Scientist: Which surface of the target does this nanobody cover?

Colleague: It covers a mostly helical face of a plasmid stabilization protein from Candidatus Kaiserbacteria, along with a neighbouring strand. Nonpolar side chains lie there among charged and polar ones.

Scientist: The target sequence is: MDRNQKFLKRLSNKEFDAVEHILRKILVRDTSSLDIKKLSSYKDVYRVRIGSIRIIFLDTGNHTEVLEISRRSEKTYKDF

The starting nanobody is: EVQLVESGGGLVQAGGSLRLSCVASGILVEESFLAWYRQPPGNERDWVATIFDEHLRYADSVKGRFTVSRDNAKNTLYLQMNSLEPEDTATYYCWDILNQIWGQGTLVTVSS

The predicted pose of the binder on its target:
Amino acid sequence: MDRNQKFLKRLSNKEFDAVEHILRKILVRDTSSLDIKKLSSYKDVYRVRIGSIRIIFLDTGNHTEVLEISRRSEKTYKDF
Amino acid sequence: EVQLVESGGGLVQAGGSLRLSCVASGILVEESFLAWYRQPPGNERDWVATIFDEHLRYADSVKGRFTVSRDNAKNTLYLQMNSLEPEDTATYYCWDILNQIWGQGTLVTVSS
Repeated sequence: MDRNQKFLKRLSNKEFDAVEHILRKILVRDTSSLDIKKLSSYKDVYRVRIGSIRIIFLDTGNHTEVLEISRRSEKTYKDF
Repeated sequence: EVQLVESGGGLVQAGGSLRLSCVASGILVEESFLAWYRQPPGNERDWVATIFDEHLRYADSVKGRFTVSRDNAKNTLYLQMNSLEPEDTATYYCWDILNQIWGQGTLVTVSS
């Protein structure tokens, strides 16, 4: 089980439902209703937020891929 | 390396039942974030159901009629479809959400 799968397993039912809904939208590029920001330091990399959870994903126009699912943390903001 | 193969589709009369199978390789279905989608003729793919760990979600149009289950020993995901309607006619796909792997699909035709 990879890191994203382990993170998802720890979610409450309500959190999982929200994340699952957003993941489906991202991966079929139905994103107009989502709080998405482009990460300027990377090509084609975006962030969407769902409460305390963030999803980092790649969208090249032809390919969409989840890179990371995590909780927002003060510790992760600069060291990467 | 990751492959998903659907089977079990066919022609069935309205009110009937079918069970679809999705045999996986390269992943373990018991740990995987999997979904069923369907594509009606001439239309976009529509979400049907999602399973991950103990989480199960269904589209409103199939709630109470469709059931997702797993057989971990056979590494297989199932979709039991009951009370089928002509509107359920579609090619059904299983999908590994995080790895972005689709199966080839299996056609279900529901006649009136």

How should I read the outcomes?

Colleague: Every structure and verdict here reflects a computed picture of the interface, with no experimental measurement behind it. Each mutant is made from the best design so far and compared with it. Numbering runs sequentially along each chain, without an antibody scheme.

Scientist: In the binder's CDR1, F33 rests against target L8, F16, E20 and L23. What does F33Y do?

Colleague: It is predicted to be damaging. Tyrosine touches the same four residues, so the contacts don't explain it. Possibly its hydroxyl is costly to bury among largely nonpolar neighbours.

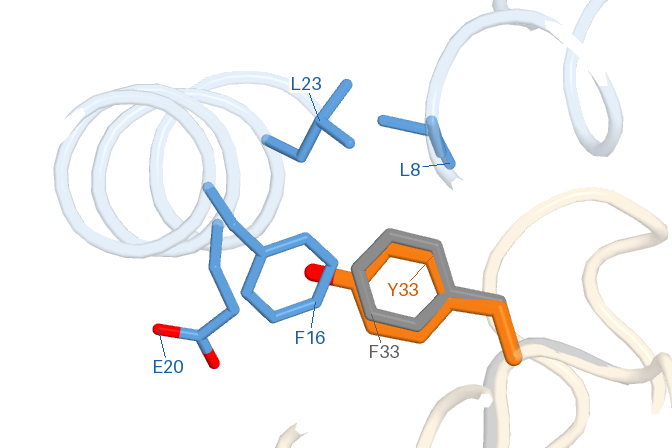
F33Y, with the old side chain gray, the new one orange, and target L8, F16, E20 and L23 blue. The close-ups each come from a single predicted structure, whose polar contacts are dashed; the text follows the consensus of the predictions, so the two can differ.

Scientist: Q100, in CDR3, only grazes target L27 and T64. What about Q100S?

Colleague: That mutation is predicted to be advantageous and is carried forward. Serine hydrogen-bonds to the backbone of target T64 and touches E65, while binder I97 and L98 gain contacts. The shorter side chain may let CDR3 settle against the strand.

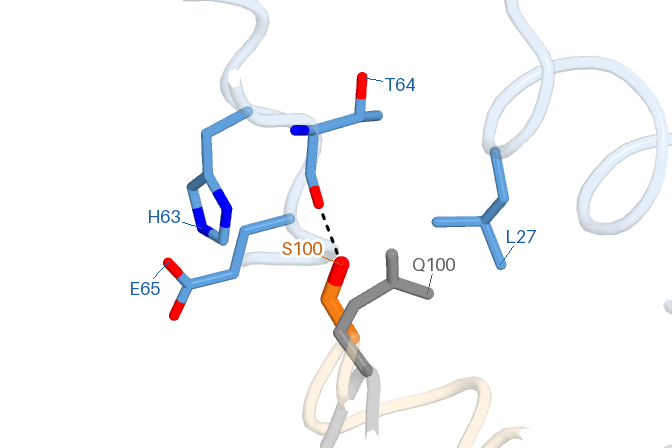
Q100S beside target L27, H63, T64 and E65.

Scientist: E31 in CDR1 touches target M1 and hydrogen-bonds to its backbone, while its own backbone bonds to target Q5. How does E31Y fare?

Colleague: It is predicted to be tolerated, with no clear gain, so E31 stays. Tyrosine loses the bond to M1 but still touches it and keeps the bond to Q5, suggesting that the carboxylate is dispensable.

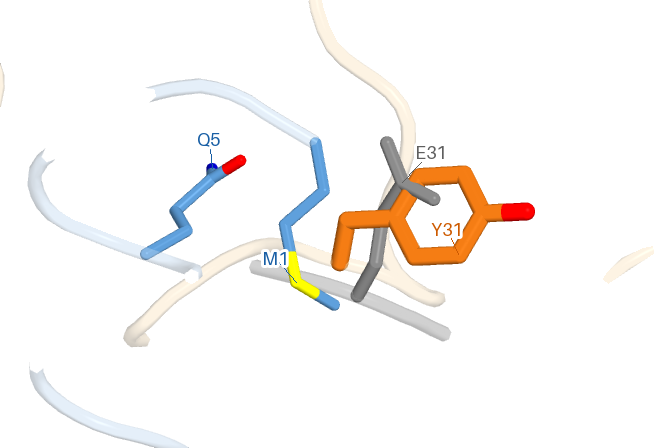
E31Y with target M1 and Q5.

Scientist: Binder S100 now meets the target's T64 backbone and E65. What happens with S100R?

Colleague: The prediction is that it is damaging. Arginine keeps the T64 bond and adds one to target H63, but binder I97 loses target L23 and L27. Accommodating a long side chain probably disturbs the nonpolar packing nearby.

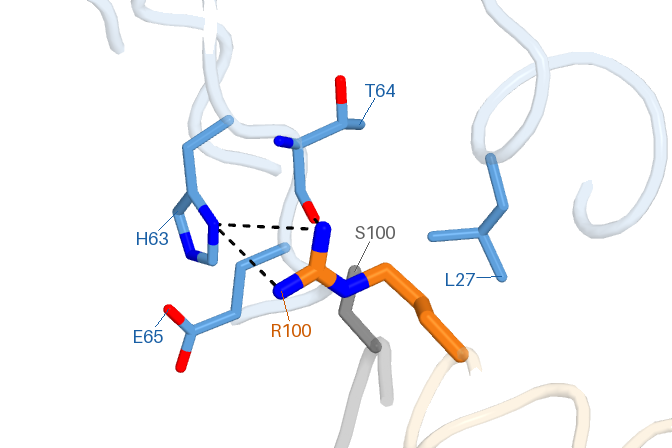
S100R near target L27, H63, T64 and E65.

Scientist: T50 in CDR2 touches target E20 and hydrogen-bonds to it. And T50K?

Colleague: This mutant is predicted to be severely damaging. Lysine forms a salt bridge with E20, but also lies near the target's positive R24. Repulsion and extra length may outweigh the new pairing.

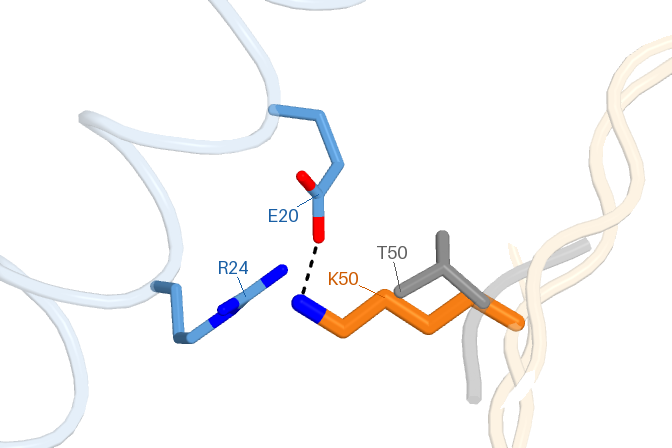
T50K with target E20 and R24.

Scientist: What if F33I replaces the ring lying against target L8, F16, E20 and L23?

Colleague: It is predicted to be tolerated, about level, and is not kept. Isoleucine touches only L8 and F16; elsewhere CDR2 gains contacts and CDR3 loses some. This position apparently needs no aromatic ring.

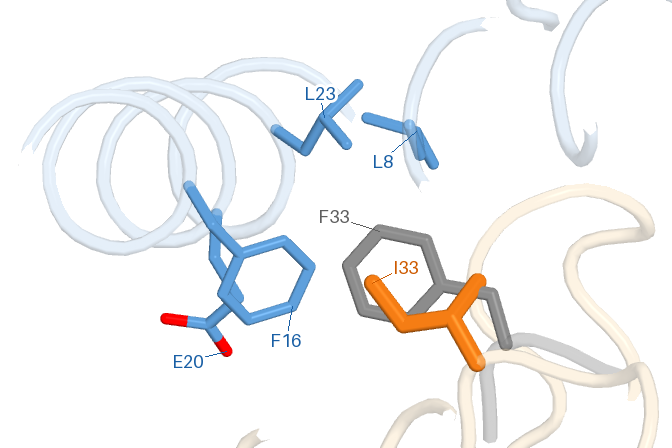
F33I among target L8, F16, E20 and L23.

Scientist: F52 in CDR2 nestles among target Q5, L8, K9 and F16. How does F52H turn out?

Colleague: It is predicted to be strongly damaging. Histidine retains L8, K9 and F16 but loses Q5. A smaller, more polar ring is probably a poor cover for this patch.

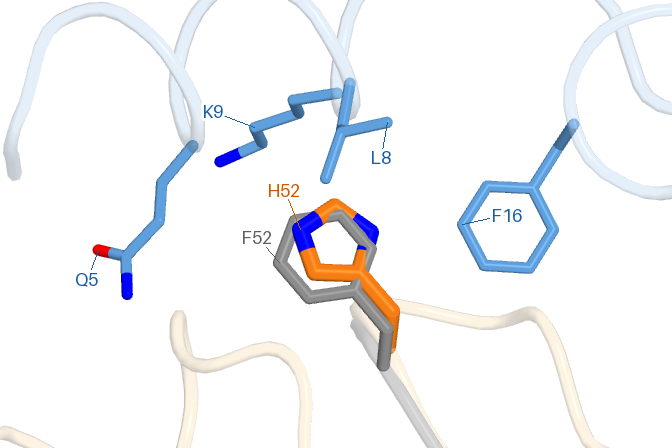
F52H with target Q5, L8, K9 and F16.

Scientist: L98 in CDR3 contacts target N4, Q5, L8 and V66. What comes of L98K?

Colleague: The mutation is predicted to be tolerated, without benefit, so leucine remains. Lysine trades those contacts for one with target D2. Shifts elsewhere, including binder Y37 reaching target L27, may compensate.

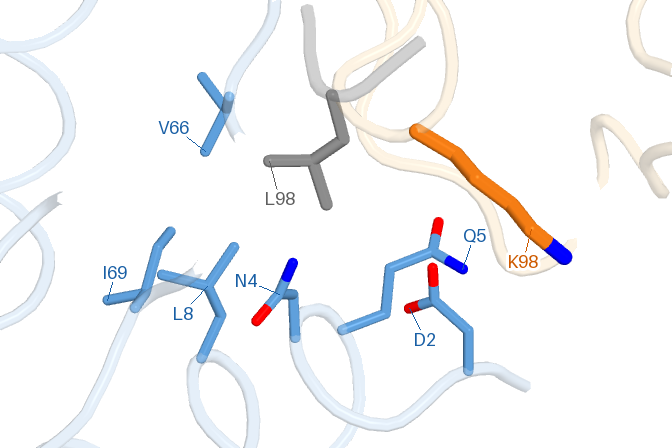
L98K with target D2, N4, Q5, L8, V66 and I69.

Scientist: Back at binder F52, against target Q5, L8, K9 and F16, what does F52V do?

Colleague: It is predicted to be very damaging. The nanobody cannot be placed reliably, so there are no contacts to interpret. Valine may simply be too short to fill the ring's space.

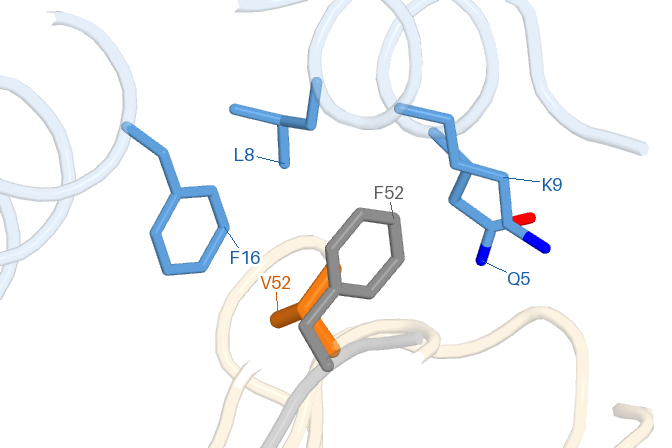
F52V with target Q5, L8, K9 and F16.

Scientist: And T50R, replacing the threonine that hydrogen-bonds to target E20?

Colleague: That is predicted to be heavily damaging. Arginine touches target F16 and forms salt bridges with D17 and E20, while binder R57 loses its own bridge to E20. As with lysine, a long positive side chain seems to crowd a site suited to a small polar one.

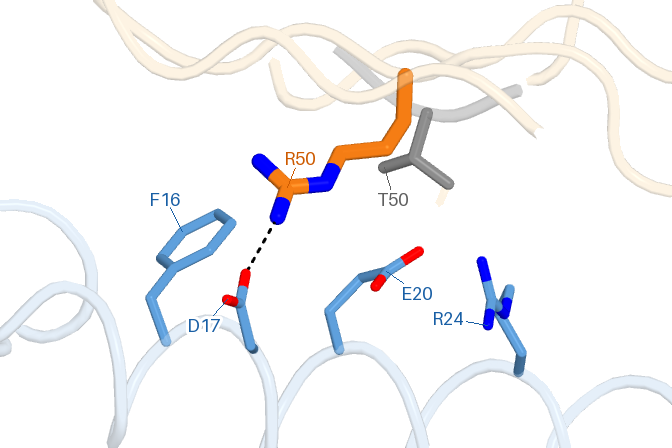
T50R near target F16, D17, E20 and R24.

Scientist: F52M puts a flexible side chain where the ring meets target Q5, L8, K9 and F16. What follows?

Colleague: The mutant is predicted to be severely damaging. Methionine keeps Q5, L8 and F16 but loses K9. Taken with histidine and valine, this suggests that the site favors a large, flat, nonpolar group.

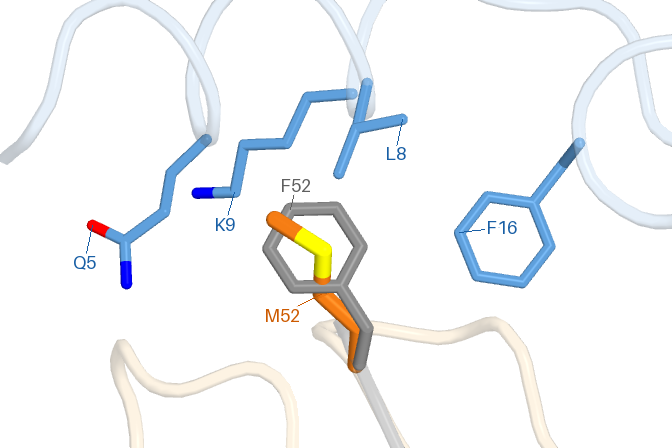
F52M beside target Q5, L8, K9 and F16.

Scientist: S32 in CDR1 has only a glancing contact with target Q5. What about S32A?

Colleague: It is predicted to be tolerated, essentially neutral, and is left behind. Alanine is equally marginal to Q5, and although CDR3 sheds some contacts, the serine hydroxyl appears to matter little.

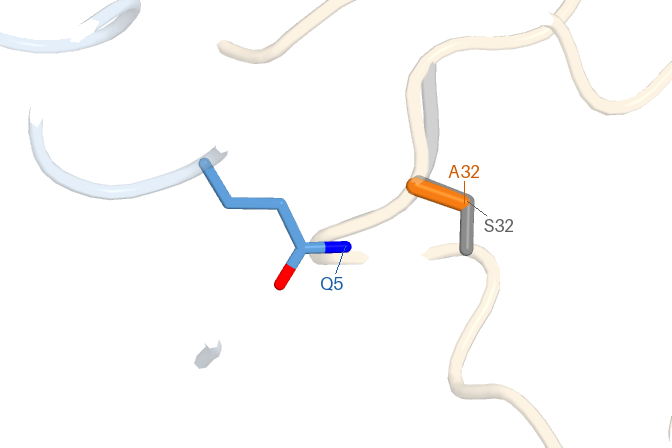
S32A next to target Q5.

Scientist: How does F33R do, given the phenylalanine's contacts with target L8, F16, E20 and L23?

Colleague: It is predicted to be strongly damaging. Arginine keeps L8 and L23 and forms a salt bridge with E20, but loses F16, and binder E31 loses its hydrogen bonds. Placing a charge in this mostly nonpolar patch probably costs more than the bridge returns.

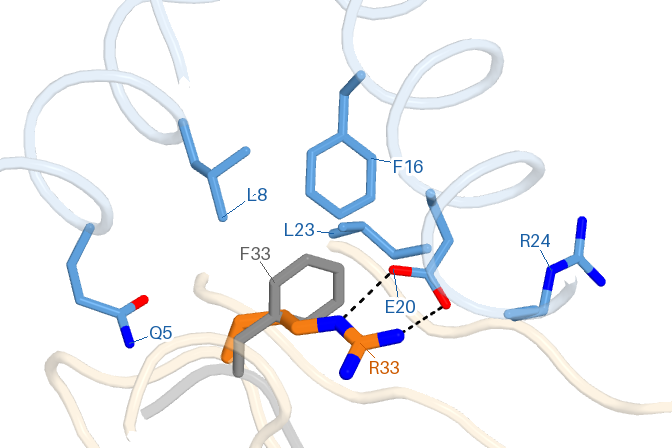
F33R among target Q5, L8, F16, E20, L23 and R24.

Scientist: R57 in CDR2 bonds to the target's D17 backbone and pairs with E20, close to R24. What does R57K change?

Colleague: Little overall: it is predicted to be tolerated, and arginine stays. Lysine loses the backbone bond but keeps the E20 salt bridge, still near R24. The positive charge may be what counts.

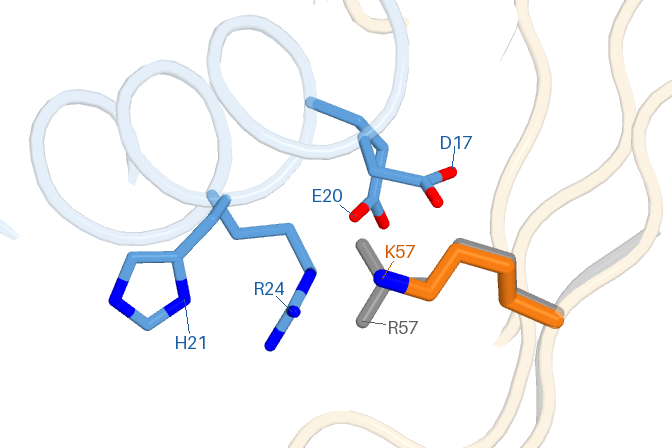
R57K with target D17, E20, H21 and R24.

Scientist: And F33L, at the ring that touches target L8, F16, E20 and L23?

Colleague: This one is predicted to be advantageous, and it joins Q100S in the best design so far. Leucine touches only F16, while binder R57 gains packing against target D17. The contacts alone hardly explain the gain, but leucine may fit more easily while keeping the site nonpolar. Since isoleucine only breaks even, shape probably matters too.

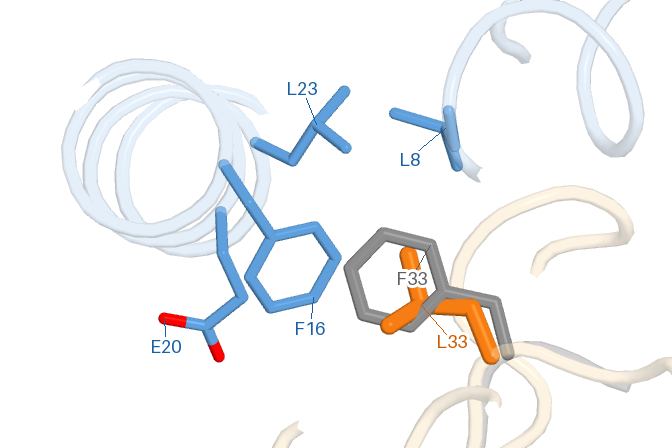
F33L with target L8, F16, E20 and L23.

Scientist: I97 in CDR3 lies against target L23 and L27. How does I97V compare?

Colleague: It is predicted to be tolerated, with no real difference, so isoleucine is retained. Valine holds L23 and loses L27, suggesting that this extra reach contributes little.

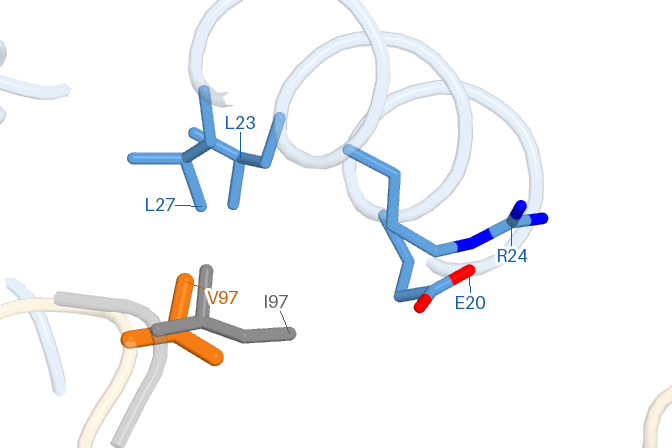
I97V near target E20, L23, R24 and L27.

Scientist: W95, also in CDR3, leans on target L27. What happens with W95I?

Colleague: The mutation is predicted to be advantageous and is kept. Isoleucine still touches L27, which gains binder Y37 as a neighbour and loses binder I97. Binder L98 reaches target L23 and forms a backbone-to-backbone hydrogen bond with target V66. Removing the bulky ring may let the surrounding residues seat more closely.

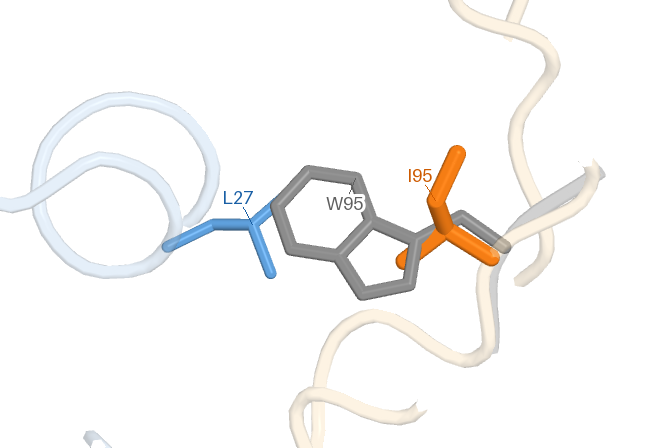
W95I beside target L27.

Scientist: In this design, binder R57 touches target D17 and forms a salt bridge with it. What does R57K do here?

Colleague: It is predicted to be tolerated, leaving things about even, and is not adopted. Lysine preserves the D17 bridge and touches target E20, again suggesting that either positive residue serves.

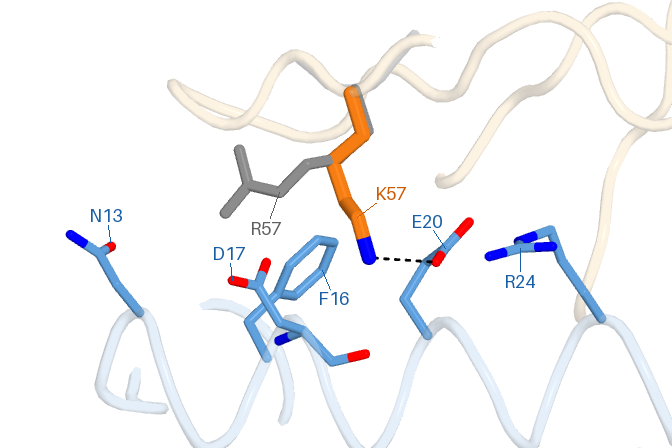
R57K with target N13, F16, D17, E20 and R24.

Scientist: Which design comes out best overall?

Colleague: The one carrying F33L, W95I and Q100S. It is predicted to be far better than the start, with a confidently modelled interface.

Its sequence is: EVQLVESGGGLVQAGGSLRLSCVASGILVEESLLAWYRQPPGNERDWVATIFDEHLRYADSVKGRFTVSRDNAKNTLYLQMNSLEPEDTATYYCIDILNSIWGQGTLVTVSS

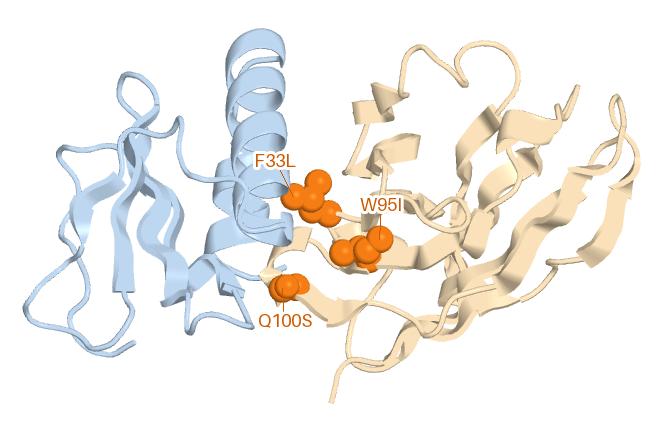
The final complex, with the target pale blue, the binder pale orange, and the side chains from F33L, W95I and Q100S as orange spheres.

Scientist: So what does this target want from a binder?

Colleague: The predictions favor nonpolar cover for target L8, F16, L23 and L27, with size matched to each site. On the binder, that means phenylalanine at 52, but leucine at 33 and isoleucine at 95 in place of the starting rings. Binder I97 and L98 extend that cover, though both accept a substitution, and framework Y37, W47 and W102 lie over target R24 and L27.

They also favor small hydrogen-bonding residues: binder T50 for target E20, and binder S100 for the target's T64 backbone. In the modelled salt bridges, binder D53 meets target K9, and either arginine or lysine at binder 57 meets target D17.

They argue against replacing binder F52, putting tyrosine or arginine at 33, or placing long positive side chains at 50 or 100, even where a new salt bridge or hydrogen bond would form.